A phenylalanine in a surface loop stands out at this site on a bacterial RidA family protein, the target of the nanobody studied here. All structures and changes in binding are computed predictions, not measurements.

Target sequence: MSDDNPGGRGVSRVNVEGLGRLPVFSHATLAGDLVFVSGTLGTLPGGFELAPGGMGGQTRQTLENIQAILEAAGVGLPDVVKVSVYVTDMSAFREMNEAYAAFFPSEPPARITLEVAGLALGALVEIECVAAKR

Starting binder: EVQLVESGGGLVQPGGSLTLSCAASGFTFSDALLAWYRQAPGKKRELVAGVNHDGSKYYMDSVKGRFTISRDNAKNSVYLQMNSLRAEDTAVYYCAAIVGWYGGKPYWGQGTLVTVSS

The predicted pose of the binder on its target:
């Protein structure tokens, strides 16, 4: 566990060089044993274009980006305990789930899925998660 | 109003160099993610290079070592230094910016043509 806050029980921040970021957020924050991953979109590496392939393609890229963030924080997808999935069209729920399931093949984390009115960049899906260091 | 104005395109021989510039206004430049994209005839637009607000940089594989992105926050400008140009670098190059990641949309310039003669 990295401690970037020498003043005690602090919050440390993790940012991935290959993913875009604005100054108003970090890719993840660490507090104690918990890792909080920002809402993440299915952007292609190095830019802000969304992955092709509709709901399935964007879901896969979103989880790949999250995996990179988790790895930078010293954890992995098996350490994820909670996932929040936001979609713009619930009729594509099956397509999202098929892509999602490949990333959690056993013992999946707790999850919520919601339909929202819209997402940044016109995305079809956004995912955030919480992981626990072990 | 947001404006992104590219300049520096032109005709160049293979192996030559060009510097593209993009002057920006109408948003807080220092907070933006800035990028250069390109689109060759009959091809989809592709990311060439990007630079985050903190100066971290990204390059597509085929341009690594040849192209350099930089930003000058005092001049509200982003640059692309292109060295060792090849025929496949021929494209319209676009400056792009995003400021409000989850609430914003990208802004695009009108493009500047780079032609590398073969």
């Amino acid at each position: 566990m990295s401690d970037d806050n020498p003043g005690g029980r602090g919050v440390s921040r993790v940012n991935v060089e290959g993913l875009g970021r604005l100054p108003v957020f970090s890719h993840a924050t660490l507090a104690g044993d918990l890792v909080f991953v920002s809402g993440t979109l299915g952007t292609l590496p190095g830019g802000f274009e969304l992955a092709p392939g509709g709901m399935g393609g964007q879901t896969r890229q979103t989880l790949e980006n999250i995996q990179a963030i988790l790895e930078a924080a010293g954890v992995g997808l098996p350490d994820v305990v909670k996932v929040s999935v936001y979609v713009t069209d619930m009729s594509a729920f099956r397509e999202m789930n098929e892509a999602y399931a490949a990333f959690f093949p056993s013992e999946p984390p707790a999850r919520i899925t919601l339909e929202v009115a819209g997402l940044a960049l016109g995305a079809l899906v956004e995912i955030e998660c919480v992981a626990a260091k072990r | 109003e947001v404006q992104l104005v590219e300049s520096g395109g032109g005709l160049v021989q293979p192996g030559g160099s060009l510097t593209l510039s993009c002057a920006a206004s109408g948003f807080t430049f220092s907070d933006a993610l800035l990028a250069w994209y390109r689109q060759a005839p009959g091809k989809k637009r592709e990311l060439v290079a990007g630079v985050n607000h903190d100066g971290s940089k990204y390059y597509m594989d085929s341009v690594k070592g040849r192209f350099t992105i930089s930003r000058d926050n005092a001049k509200n400008s982003v640059y692309l230094q292109m060295n060792s140009l090849r025929a496949e670098d021929t494209a319209v190059y676009y400056c792009a910016a995003i400021v409000g990641w989850y609430g914003g949309k990208p802004y695009w310039g009108q493009g500047t043509l780079v032609t590398v003669s073969s």

That residue, target Phe48, is initially surrounded by binder Leu33, Tyr37, Ala96, Ile98, Pro106 and Trp108. Nearby, binder Asp54 forms a salt bridge with target Arg21. Each step mutates the current lead, the best binder so far, and is judged against it. Numbering is sequential along each chain.

## Step 1: Positions 53 and 102

What would you expect from His53Asn with Tyr102Gly?

Result: Expect weaker binding. In CDR2, His53 rests against target Leu22 and Pro23, while Tyr102 in CDR3 has no steady contact. Losing the histidine ring may cost packing, but the variant cannot be placed reliably, and either mutation could be responsible.

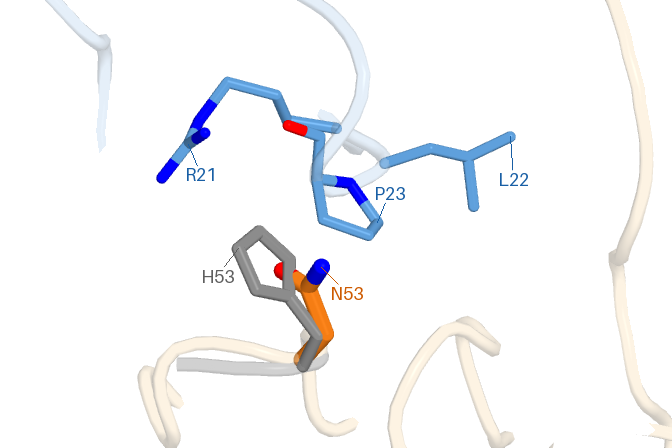
His53Asn overlaid on the lead's pose, with the old side chain gray, the new one orange, and target Arg21, Leu22 and Pro23 blue. These views use one predicted model apiece and draw its polar contacts as dashes; the text goes by what most predictions agree on, which may be fewer bonds.

## Step 2: Positions 53 and 58

Is His53Asn with Tyr58Asn bad news for binding?

Result: Yes, predicted binding suffers. Tyr58, also in CDR2, lies against target Gly18 and Gly46, whose lack of side chains lets a ring approach the backbone. Two small amides probably cover less surface than two rings, though their contacts are uncertain.

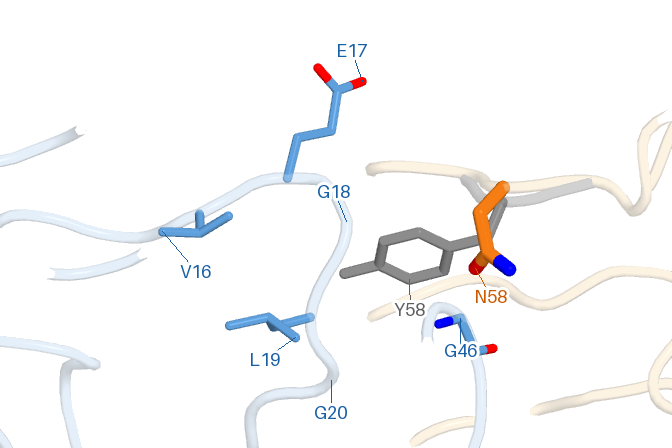
Tyr58Asn overlaid on the lead's pose, near target Gly18 and Gly46.

## Step 3: Positions 98 and 104

Does Ile98Lys with Gly104Ala damage the interface?

Result: Yes, binding is predicted to weaken. In CDR3, Ile98 contacts target Phe48 and Leu121, and Gly104 grazes that leucine. No dependable pose emerges, but burying a charge among these nonpolar groups could be costly. The starting binder remains the current lead.

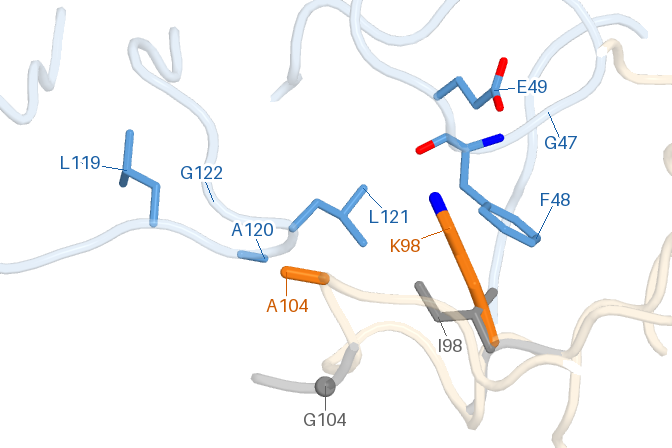
Ile98Lys and Gly104Ala overlaid on the lead's pose, near target Phe48 and Leu121.

## Step 4: Position 104

Is binding preserved in the Gly104Met variant?

Result: Preserved and improved, by prediction. Where glycine only brushed target Leu121, methionine settles against Leu22, Ala120 and Leu121. Its flexible, nonpolar chain spans two target loops, apparently outweighing a lost contact between binder Trp101 and target Phe25. Met104 is carried forward.

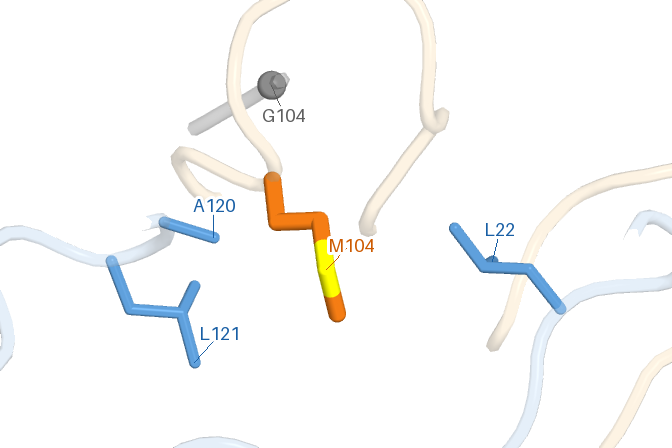
Gly104Met beside target Leu22, Ala120 and Leu121.

## Step 5: Positions 98 and 104

What should Ile98Trp with Met104Val do?

Result: Expect much weaker binding. Ile98 now touches target Leu22 and Phe48, next to the patch covered by Met104. Tryptophan may crowd this space and valine may fall short, but without a reliable pose both explanations are tentative.

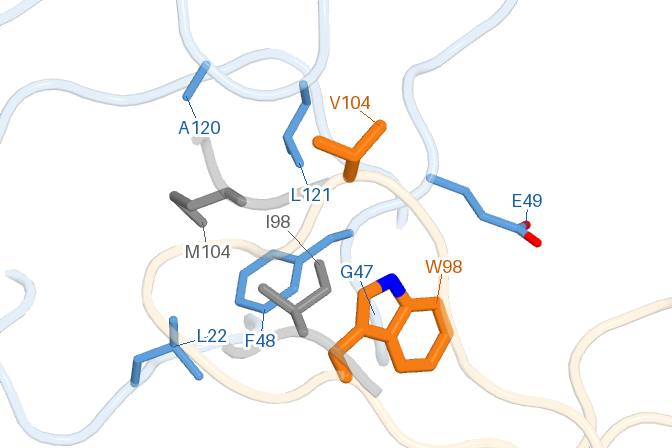
Ile98Trp and Met104Val beside target Leu22, Phe48, Ala120 and Leu121.

## Step 6: Position 31

Is Asp31Tyr bad news for the interface?

Result: Yes, predicted binding falls. Asp31 in CDR1 sits against target Pro23. Aromatic rings often stack well on proline, yet this variant has no trustworthy pose to show such a contact.

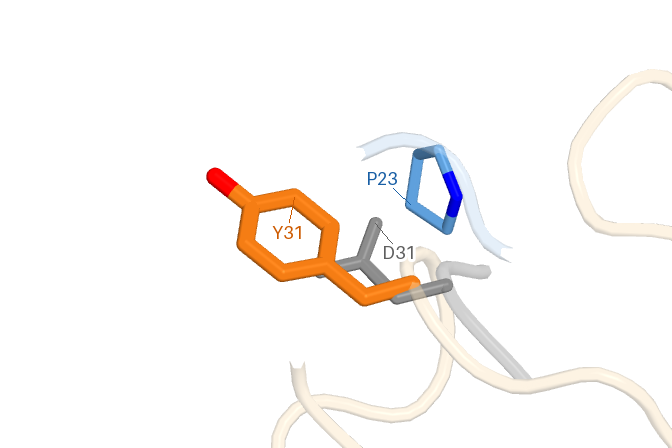
Asp31Tyr beside target Pro23.

## Step 7: Position 31 again

Can you tell whether Asp31Phe harms binding?

Result: It does, according to the prediction. Aspartate's contact with target Pro23 again gives way to an uncertain pose. Since phenylalanine lacks tyrosine's hydroxyl, the shared problem may be ring bulk or the lost charge.

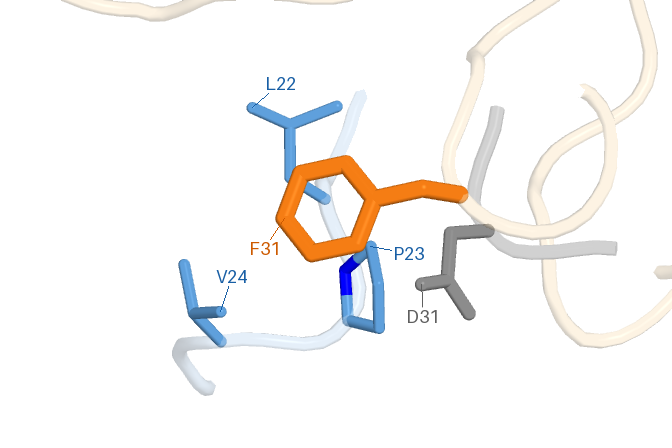
Asp31Phe beside target Leu22, Pro23 and Val24.

## Step 8: Position 53

Is binding preserved with His53Tyr?

Result: No, computed binding is reduced. In the current lead, His53 lies along target Arg21, Leu22 and Pro23. A larger ring may fit that stretch poorly, although tyrosine's placement is unresolved.

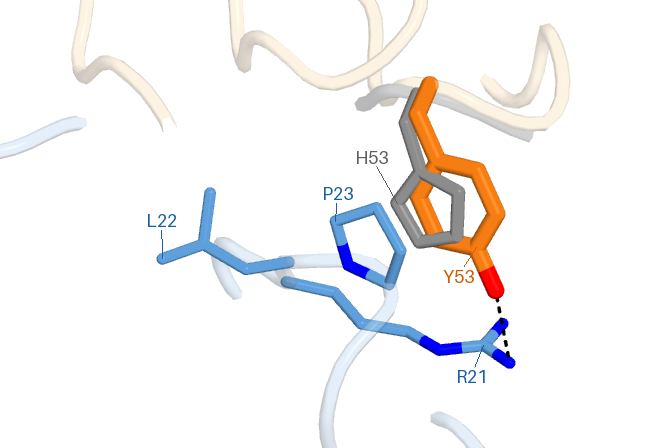
His53Tyr beside target Arg21, Leu22 and Pro23.

## Step 9: Positions 53 and 58

What would you expect from His53Asp with Tyr58Asn?

Result: Expect far weaker binding. The pair removes histidine's ring from target Arg21 through Pro23, and tyrosine's from target Gly18, Pro45 and Gly46. The new contacts are unknown, but any attraction between aspartate and the arginine seems insufficient to compensate.

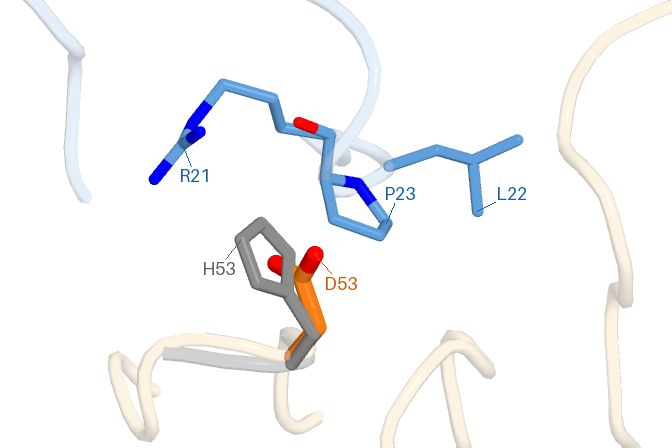
His53Asp overlaid on the lead's pose, near target Arg21, Leu22 and Pro23.

## Step 10: Position 96

Does Ala96Met spell trouble?

Result: Yes, modelled binding weakens. Ala96 in CDR3 touches target Phe48, already surrounded by binder side chains. The variant cannot be positioned confidently, perhaps because methionine lacks room. The current lead still carries only Gly104Met.

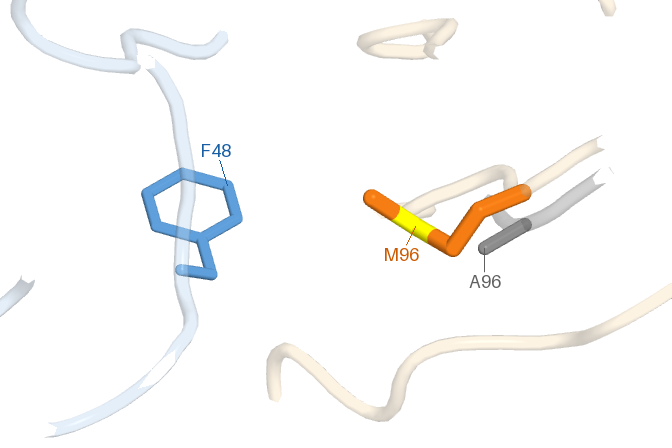
Ala96Met beside target Phe48.

## Step 11: Position 33

Does Leu33Tyr damage the interface?

Result: No, it is predicted to benefit binding. Leu33 in CDR1 contacts target Gly20 and Phe48. Tyrosine instead lies along target Gly46, Gly47 and Phe48 and hydrogen bonds to the Gly46 backbone, so ring and hydroxyl both seem to suit this loop.

Binder Tyr37 and Ala96 lose touch with target Phe48, and binder Asn52 loses a hydrogen bond to the target's Leu19 backbone. Even so, Tyr33 joins the current lead.

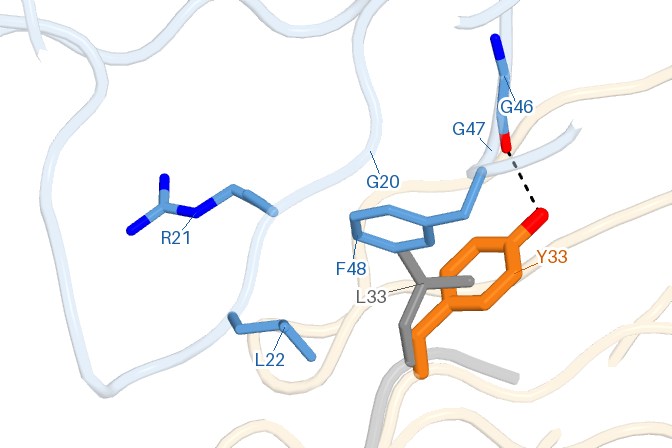
Leu33Tyr beside target Gly20, Gly46, Gly47 and Phe48.

## Step 12: Positions 33 and 106

Does binding hold up under Tyr33Asn with Pro106Glu?

Result: No, it is predicted to drop sharply. Asparagine is probably too short to reproduce tyrosine's packing and its hydrogen bond to target Gly46. Pro106 in CDR3 only skims target Leu121, but glutamate could loosen the binder's loop. The pose is uncertain, and the effects cannot be separated.

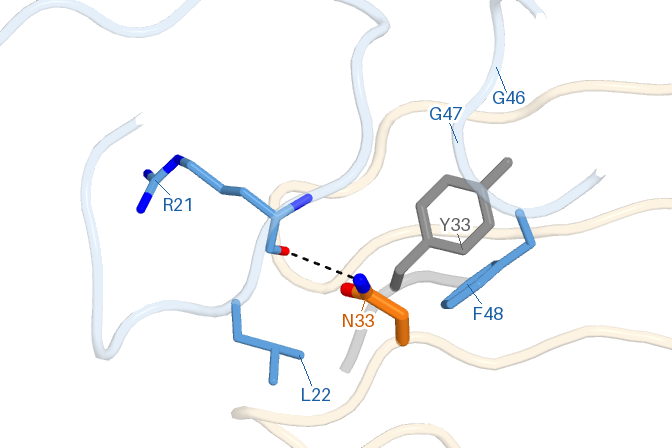
Tyr33Asn beside target Gly46, Gly47 and Phe48.

## Step 13: Positions 58 and 100

What should follow from Tyr58Ile with Gly100Tyr?

Result: Expect much weaker binding. Tyr58 now contacts target Pro45 and Gly46, whereas isoleucine meets Gly18 and Gly46, and binder Tyr33 stops packing against Gly46. In CDR3, Tyr100 presses on target Leu22 and Val24, which glycine hardly reached. The losses may outweigh that gain, or Tyr100 may itself fit awkwardly.

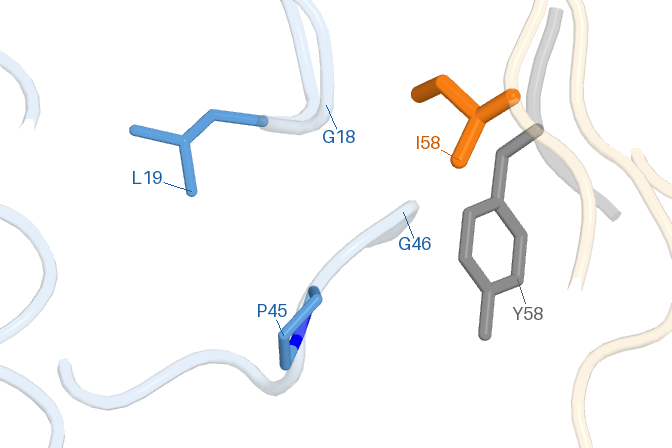
Tyr58Ile beside target Gly18, Pro45 and Gly46.

## Step 14: Positions 99 and 100

Is Val99Thr with Gly100Ile bad news?

Result: No, good news: predicted binding rises. Val99 has no steady contact, and threonine just brushes target Leu22. Ile100 turns glycine's glancing contacts into packing against target Leu22, Pro23 and Val24. Binder Gly103 gains a backbone-to-backbone hydrogen bond with target Leu121, while binder Trp101 leaves target Val24.

Covering the nonpolar stretch plausibly helps, though neither mutation is tested alone. Both are kept.

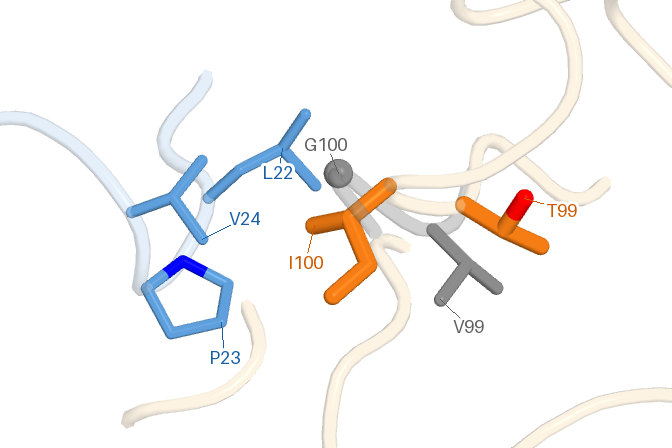
Gly100Ile and Val99Thr beside target Leu22, Pro23 and Val24.

## Step 15: Position 58

Does Tyr58Asn alone damage the interface?

Result: Yes, predicted binding suffers greatly. Asparagine keeps tyrosine's contact with target Gly46 but loses Pro45, and binder Ile98 parts from target Leu22. This isolated mutation suggests that the broad ring helps seat the binder. The current lead keeps Tyr58.

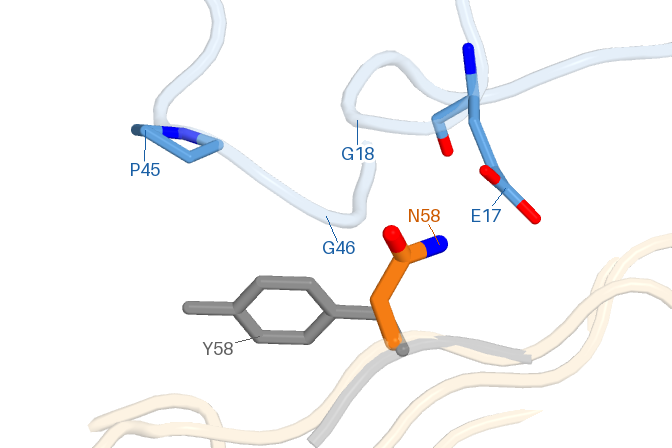
Tyr58Asn beside target Pro45 and Gly46.

## What the target wants

The best design combines Leu33Tyr, Val99Thr, Gly100Ile and Gly104Met. It is predicted to bind far better than the start, with moderate confidence in the modelled interface.

Final binder: EVQLVESGGGLVQPGGSLTLSCAASGFTFSDAYLAWYRQAPGKKRELVAGVNHDGSKYYMDSVKGRFTISRDNAKNSVYLQMNSLRAEDTAVYYCAAITIWYGMKPYWGQGTLVTVSS

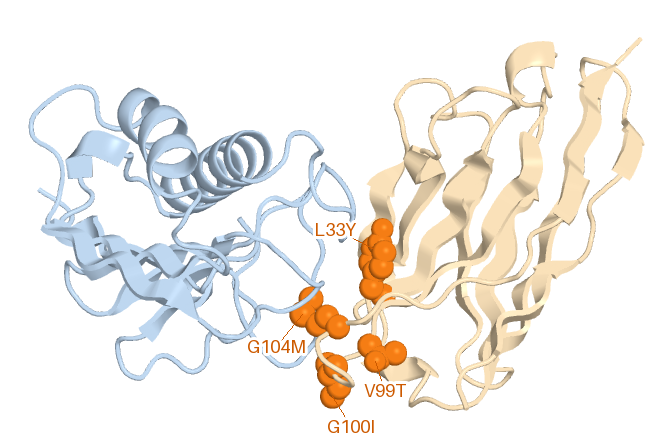
The final complex, with the target pale blue, the binder pale orange and side chains that differ from the start as orange spheres.

The predictions favor tyrosines at binder positions 33 and 58, covering the target loop from Pro45 to Phe48, with Tyr33 bonding to its backbone. They also favor nonpolar side chains in CDR3: Ile98 against target Leu22 and Phe48, Ile100 (alongside Thr99) over target Leu22 through Val24, and Met104 linking target Leu22, Phe48, Ala120 and Leu121. Around target Arg21, the best design retains binder Asn52's hydrogen bond, His53's packing and Asp54's salt bridge.

The predictions disfavor aromatic rings at binder position 31, methionine at 96, tyrosine at 53 and asparagine at 58. Paired mutations suggest, less firmly, also avoiding small polar replacements at 33 and 53, and charge or extra bulk at 98.